Client: Which surface of this CENP-V/GFA domain-containing protein from leotiomyceta does my minibinder cover?

Target: MPTGGCFCGNIKIEYSGEPAMTALCHCADCRKISGGNYSNNFVVPSSNFKVTQGTPKEISKTADSGKSITSCFCPDCGTTLFRYGDTFGGIDGMRIIKAGVLDDVNLLHNTKPGAELFAPERIKWIPALDGAGQVDAMPPPS

Starting binder: SFELLKIRARFLAWIVAENAKKGLVSKKVAEKFEKLVENADEKTLKYHVKKAKELSFDEFMQFLADYFGENQ

A model of the two together, with the target as the first chain:
């Protein structure tokens, strides 16, 4: 089972099986949450995901449409570990793991993202990921 | 599981449909793949998901066009 955790080690997570989707996301929210130019995401069913140590703090953002997404982060070190919400199958559907918190770097080397979301917002000097599907928006709820 | 396989195939169908809006694959191919994902058995879904993993996305779209007998 792939495992991960925050920078300080207080929060630990794991998931089972294969991700339903892997993607880079170039939207402004992902830049602010990651502190980088994009996020790398492993989208897994909620039934395949658990927090194994500690308690993440949550913060939600609600769009004008009434759709919301929740970021789950370590209150001690600030690492965002995963998100859930009205995208990717809703609150009970999916967990959007930030791939950089996963412990096994070989998993990251061997899992080239299958898609880039919000591709028109990609920072201009970053090339498109070869072989990945390019889309303009987020997937709809399932 | 069949449920996970169907979720994976639905994500693929969504990505194909978005590329069809851009003219990068025919709308007919995207529509046929969407119907396949909703109606196909586990063996057929597994085959298509495996192809998507093996191929680049452009190659996968060409695979779907060939599968449904359509030009891109």
């Amino acid at each position: 089972m792939p495992t991960g955790g925050c920078f300080c080690g207080n929060i630990k997570i794991e998931y089972s099986g294969e991700p339903a989707m892997t993607a880079l996301c170039h939207c402004a929210d992902c830049r602010k949450i990651s502190g980088g130019n994009y996020s790398n995401n492993f989208v897994v069913p909620s039934s395949n995901f658990k927090v194994t140590q500690g308690t993440p703090k949550e913060i939600s953002k609600t769009a004008d449409s009434g759709k919301s997404i929740t970021s789950c982060f370590c209150p001690d070190c600030g690492t965002t570990l995963f998100r859930y919400g009205d995208t990717f199958g809703g609150i009970d559907g999916m967990r959007i793991i930030k791939a950089g918190v996963l412990d096994d770097v070989n998993l990251l080397h061997n899992t080239k993202p299958g898609a880039e979301l919000f591709a028109p917002e990609r920072i201009k000097w970053i090339p498109a990921l070869d072989g990945a599907g390019q889309v303009d928006a987020m997937p709809p709820p399932s | 599981s069949f449920e996970l396989l169907k979720i994976r195939a639905r994500f693929l169908a969504w990505i194909v449909a978005e590329n069809a809006k851009k003219g990068l694959v025919s709308k007919k191919v995207a529509e046929k793949f969407e119907k396949l994902v909703e109606n196909a058995d586990e063996k057929t879904l597994k085959y298509h998901v495996k192809k998507a993993k093996e191929l680049s996305f452009d190659e996968f779209m060409q695979f779907l066009a060939d599968y449904f007998g359509e030009n891109q």

Consultant: It covers a patch of strands and loops, from the target's Glu18, Ala20 and Met21 across Pro45, Phe88 and Met94 to the stretch between Gly131 and Pro140. The binder's first helix makes most of the contacts. All structures and binding effects here come from computation, not measurement.

Client: What happens with E18Y and K22Y together?

Consultant: Predicted affinity falls sharply, and no reliable bound arrangement emerges. The binder's Glu18 originally touches target Val135, while its Lys22 hydrogen-bonds to the Gln134 backbone and forms a salt bridge with Asp136. Tyrosine cannot supply that charge, and two rings may crowd the site, but neither edit can be blamed individually.

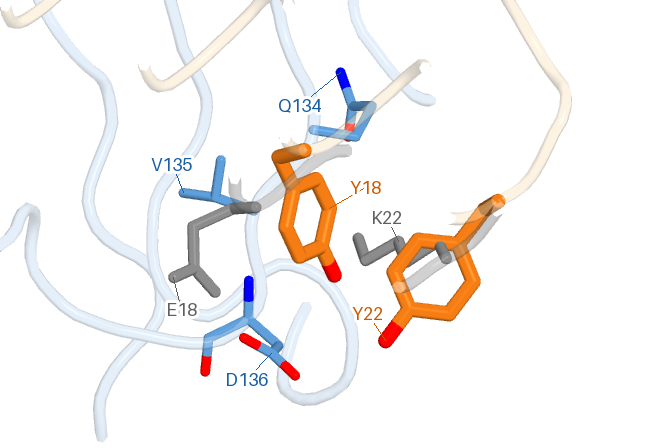
E18Y and K22Y beside target Gln134, Val135 and Asp136, with old side chains gray, new ones orange and target residues blue. Only one of the repeated predictions is pictured each time, with dashes for its possible hydrogen bonds; a bond that most other predictions lack is treated as absent in the text.

Client: And I7L?

Consultant: It is inferior by the score. Leucine keeps isoleucine's contact with target Met94 and adds Ala20, so the contacts don't explain the decline.

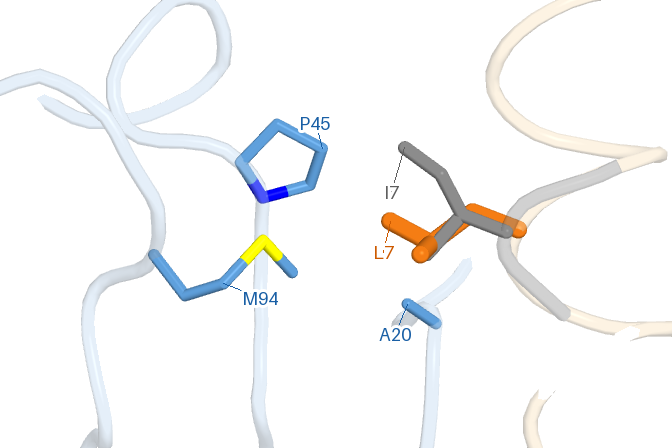
I7L near target Ala20, Pro45 and Met94.

Client: How does L4K fare?

Consultant: Predicted affinity drops steeply, leaving no dependable placement. The binder's Leu4 rests against target Ala20 and Pro45, nonpolar neighbours that probably offer little to a charged lysine.

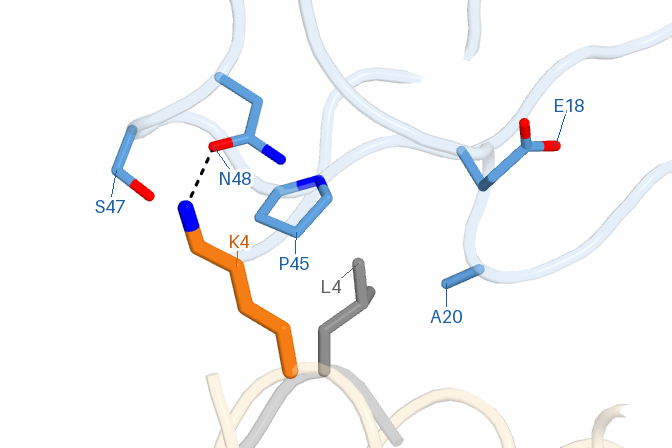
L4K near target Glu18, Ala20 and Pro45.

Client: What about F11S?

Consultant: It is far inferior by the score, with no trustworthy docking. The binder's Phe11 spans target Ala20, Met21, Phe88 and Pro139. Small, polar serine presumably leaves that hydrophobic surface uncovered.

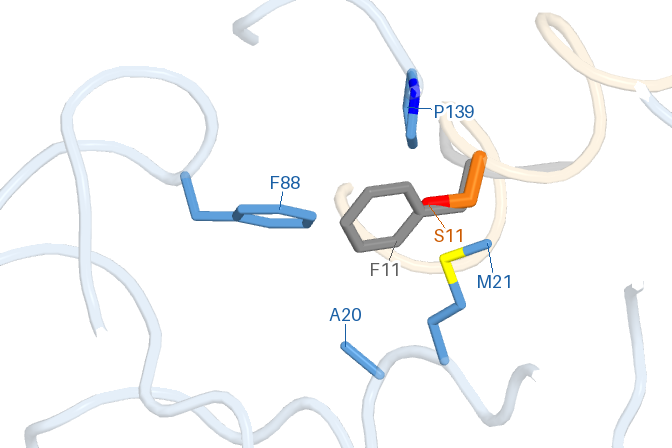
F11S among target Ala20, Met21, Phe88 and Pro139.

Client: What does E18D do?

Consultant: Predicted affinity rises, making this the working design. The binder's shorter Asp18 still touches target Val135 and gains a hydrogen bond to the Asp136 backbone. That bond appears to outweigh sitting near Asp136's own negative charge.

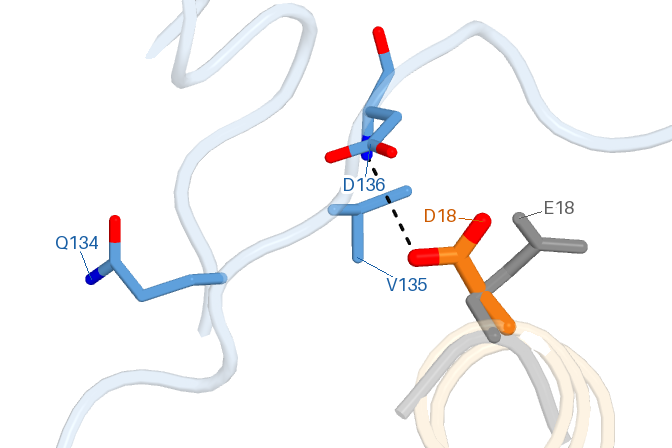
E18D beside target Gln134, Val135 and Asp136.

Client: Suppose the next step combines I7L with R8Q?

Consultant: The pair is superior by the score, and both join the working design. At binder position 8, arginine's salt bridge to target Glu18 gives way to glutamine's hydrogen bonds with Glu18 and the Pro19 backbone, while the Ala20 contact persists. Leu7 reaches target Pro45 as well as Met94, and binder Leu4 swaps Pro45 for Glu18. Since I7L alone fares worse, glutamine is a tempting explanation, but it is never tested alone, and the background now includes E18D.

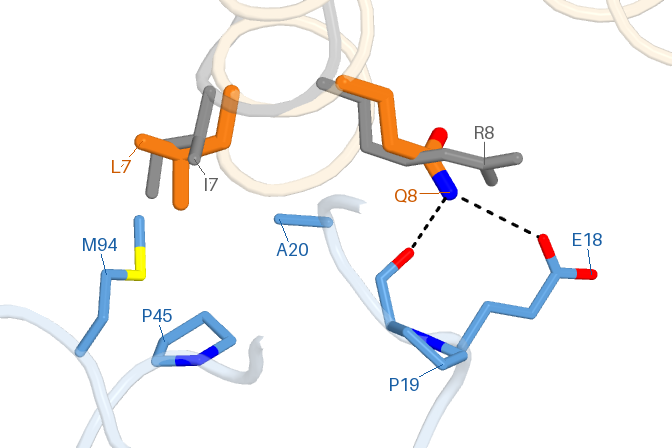
R8Q and I7L near target Glu18, Pro19, Ala20, Pro45 and Met94.

Client: And L4Y?

Consultant: The result is much inferior by the score, and its placement is uncertain. In the working design, Leu4 lies against target Glu18 and Ala20. Tyrosine may be too bulky there; like lysine, it also has a polar tip.

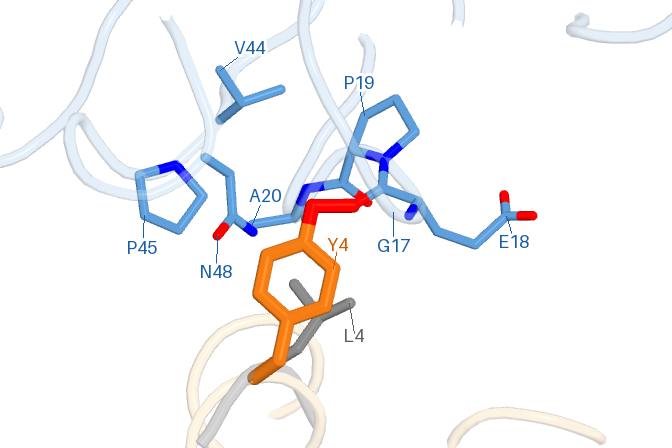
L4Y near target Glu18, Ala20 and Pro45.

Client: How about L4I with K22M?

Consultant: Predicted affinity is essentially unchanged, so neither is adopted. Ile4 keeps leucine's contacts and adds target Pro45. Met22 still touches target Asp136 but lacks lysine's salt bridge and its hydrogen bond to the Gln134 backbone. Elsewhere, binder Phe11 gains target Ile91 and binder Trp14 loses Met138. Gains and losses may cancel, or each edit may matter little.

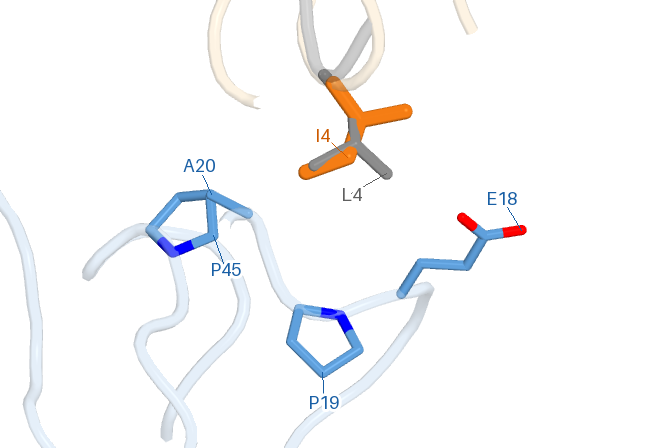
L4I near target Glu18, Pro19, Ala20 and Pro45.

Client: What follows from W14I?

Consultant: A large fall in predicted affinity. The binder's Trp14 reaches target Leu117, Val135, Met138, Pro139 and Pro140, whereas isoleucine retains only Pro139. Being hydrophobic seems insufficient here without the breadth of tryptophan's rings.

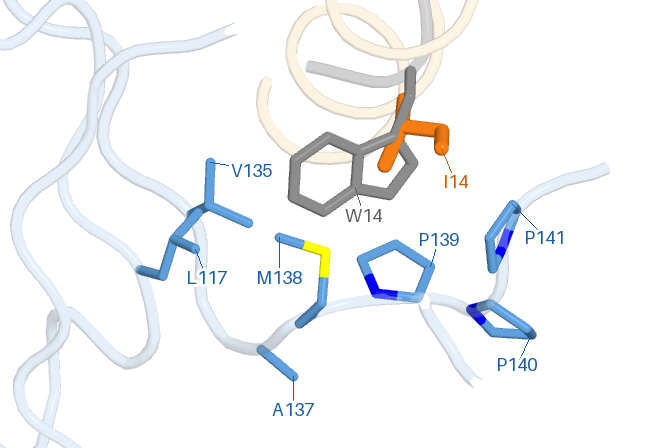
W14I near target Leu117, Val135, Met138, Pro139 and Pro140.

Client: And I15M?

Consultant: This one is superior by the score and enters the working design. The binder's Ile15 touches only target Val135 going into this step; methionine adds Ala115 and Gly133. Its longer, flexible chain probably reaches surface that branched isoleucine misses. Binder Leu4 also regains target Pro45, and Trp14 regains Ala137.

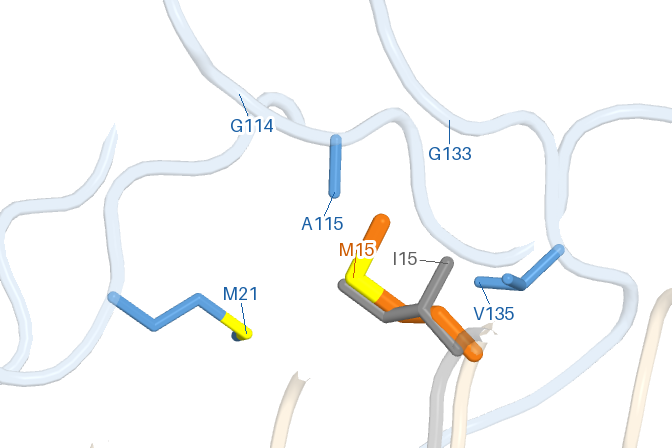
I15M near target Ala115, Gly133 and Val135.

Client: Where does F57L lead?

Consultant: Predicted affinity falls a long way. Like phenylalanine, leucine on the binder's fourth helix touches target Gly133 and makes a backbone-to-backbone hydrogen bond with Gly131. The losses lie elsewhere: binder Trp14 leaves target Ala137, Met15 leaves Gly133, and Asn19 loses its hydrogen bond to the Gln134 backbone. The ring may help hold the first helix in position.

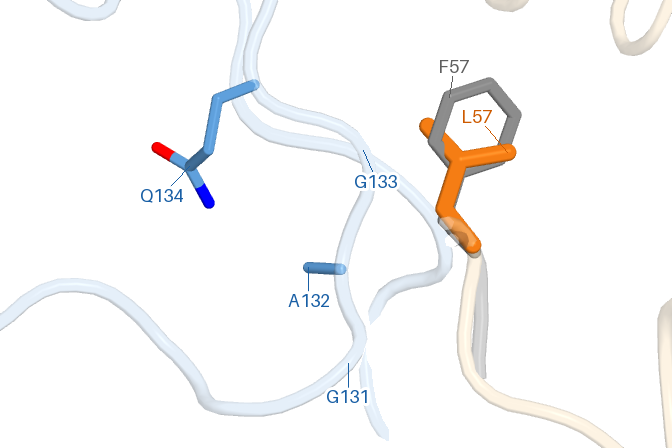
F57L beside target Gly131, Ala132, Gly133 and Gln134.

Client: What about F11Y?

Consultant: The two are about level by the score, so Phe11 stays. Tyrosine keeps target Ala20, Met21 and Pro139 but gives up Phe88 and Met94, while binder Leu4 loses Pro45. The aromatic ring apparently preserves enough of the fit.

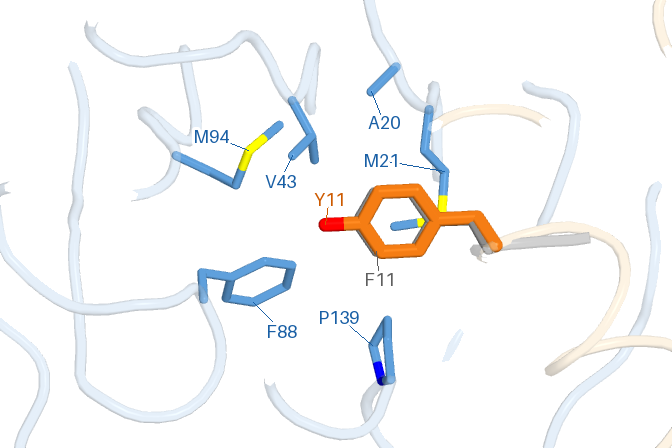
F11Y among target Ala20, Met21, Phe88, Met94 and Pro139.

Client: And A40G with A65V?

Consultant: Predicted affinity holds steady, and both are left out. Binder position 40 is in a loop and position 65 in the fourth helix; neither has a lasting target contact before or after.

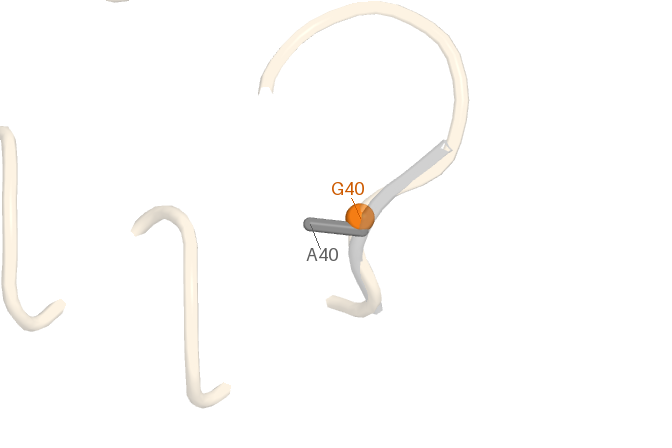
A40G, with no target residue close enough to draw.

Client: How do Q8L and F11L do together?

Consultant: They are markedly inferior by the score. Leu8 touches target Ala20 and Met94 but cannot make glutamine's hydrogen bonds. Leu11 keeps Phe88 and Pro139 while losing Ala20, Met21 and Met94. Binder Leu4 moves from target Glu18 and Ala20 to Gly93 and Met94, and Trp14 loses Leu117, suggesting a shifted helix. Either edit, or both, could be responsible.

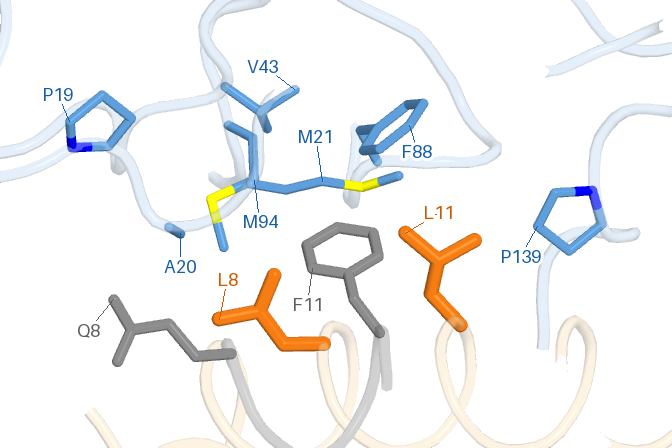
F11L and Q8L near target Pro19, Ala20, Met21, Phe88, Met94 and Pro139.

Client: What of T44I?

Consultant: There is no appreciable change by the score, so threonine remains. Neither side chain at this site on the binder's third helix steadily contacts the target, though binder Leu4 loses target Pro45.

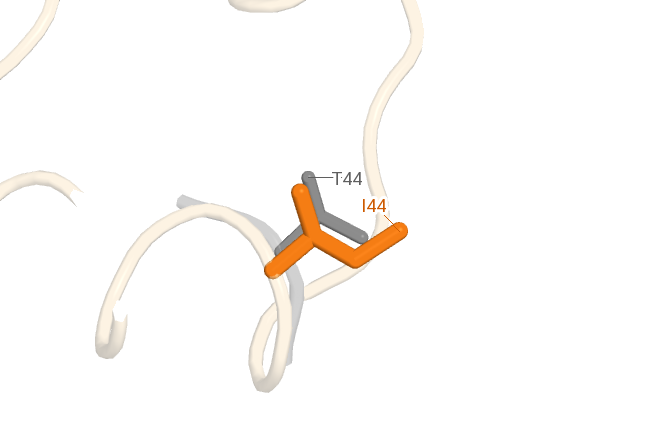
T44I, with no target residue within drawing range.

Client: And V29I?

Consultant: Predicted affinity stays much the same, and valine is kept. Position 29, on the binder's second helix, has no consistent target contact with either residue.

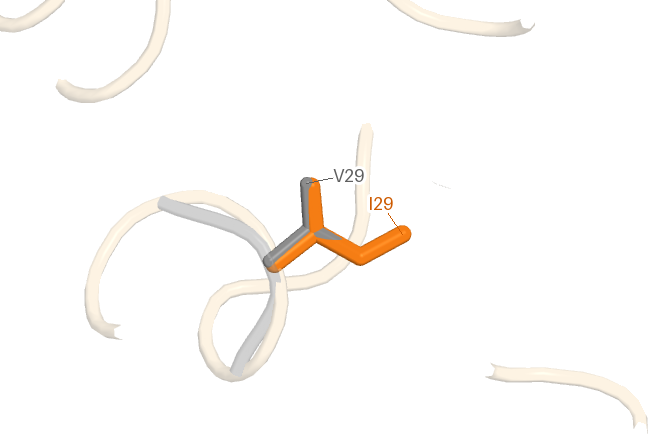
V29I, with no target residue near enough to show.

Client: Which design is best overall?

Consultant: The working design carrying I7L, R8Q, I15M and E18D. It is far superior to the start by the score, with a confidently predicted interface.

Its sequence: SFELLKLQARFLAWMVADNAKKGLVSKKVAEKFEKLVENADEKTLKYHVKKAKELSFDEFMQFLADYFGENQ

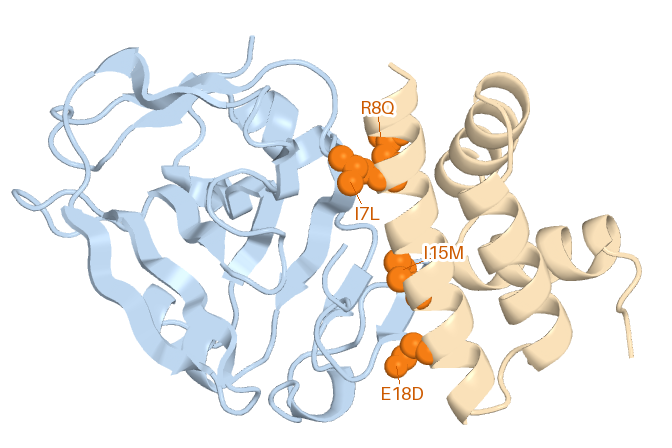
The final complex, with the target pale blue, the binder pale orange and the changed side chains as orange spheres.

Client: So what does this target want from a binder?

Consultant: The predictions favor a helix with a hydrophobic face and well-placed polar groups. That means an aliphatic side chain at binder position 4 by target Ala20 and Pro45, an aromatic ring at 11 over Ala20 and Met21, tryptophan at 14 against Leu117 and Val135 to Pro140, and methionine at 15 reaching Ala115. Phenylalanine at 57 completes the cover by target Gly133.

For hydrogen bonds, they favor aspartate at binder position 18, facing the target's Asp136 backbone, and glutamine at 8, facing target Glu18 and Pro19, though glutamine is supported only alongside Leu7. Binder Asn19 and Lys22 bond to the target's Gln134 backbone, but neither is tested alone.

They argue against lysine or tyrosine at binder position 4, serine at 11, isoleucine at 14 and leucine at 57, as well as paired tyrosines at 18 and 22 or paired leucines at 8 and 11. The edits tried away from the interface bring no predicted gain.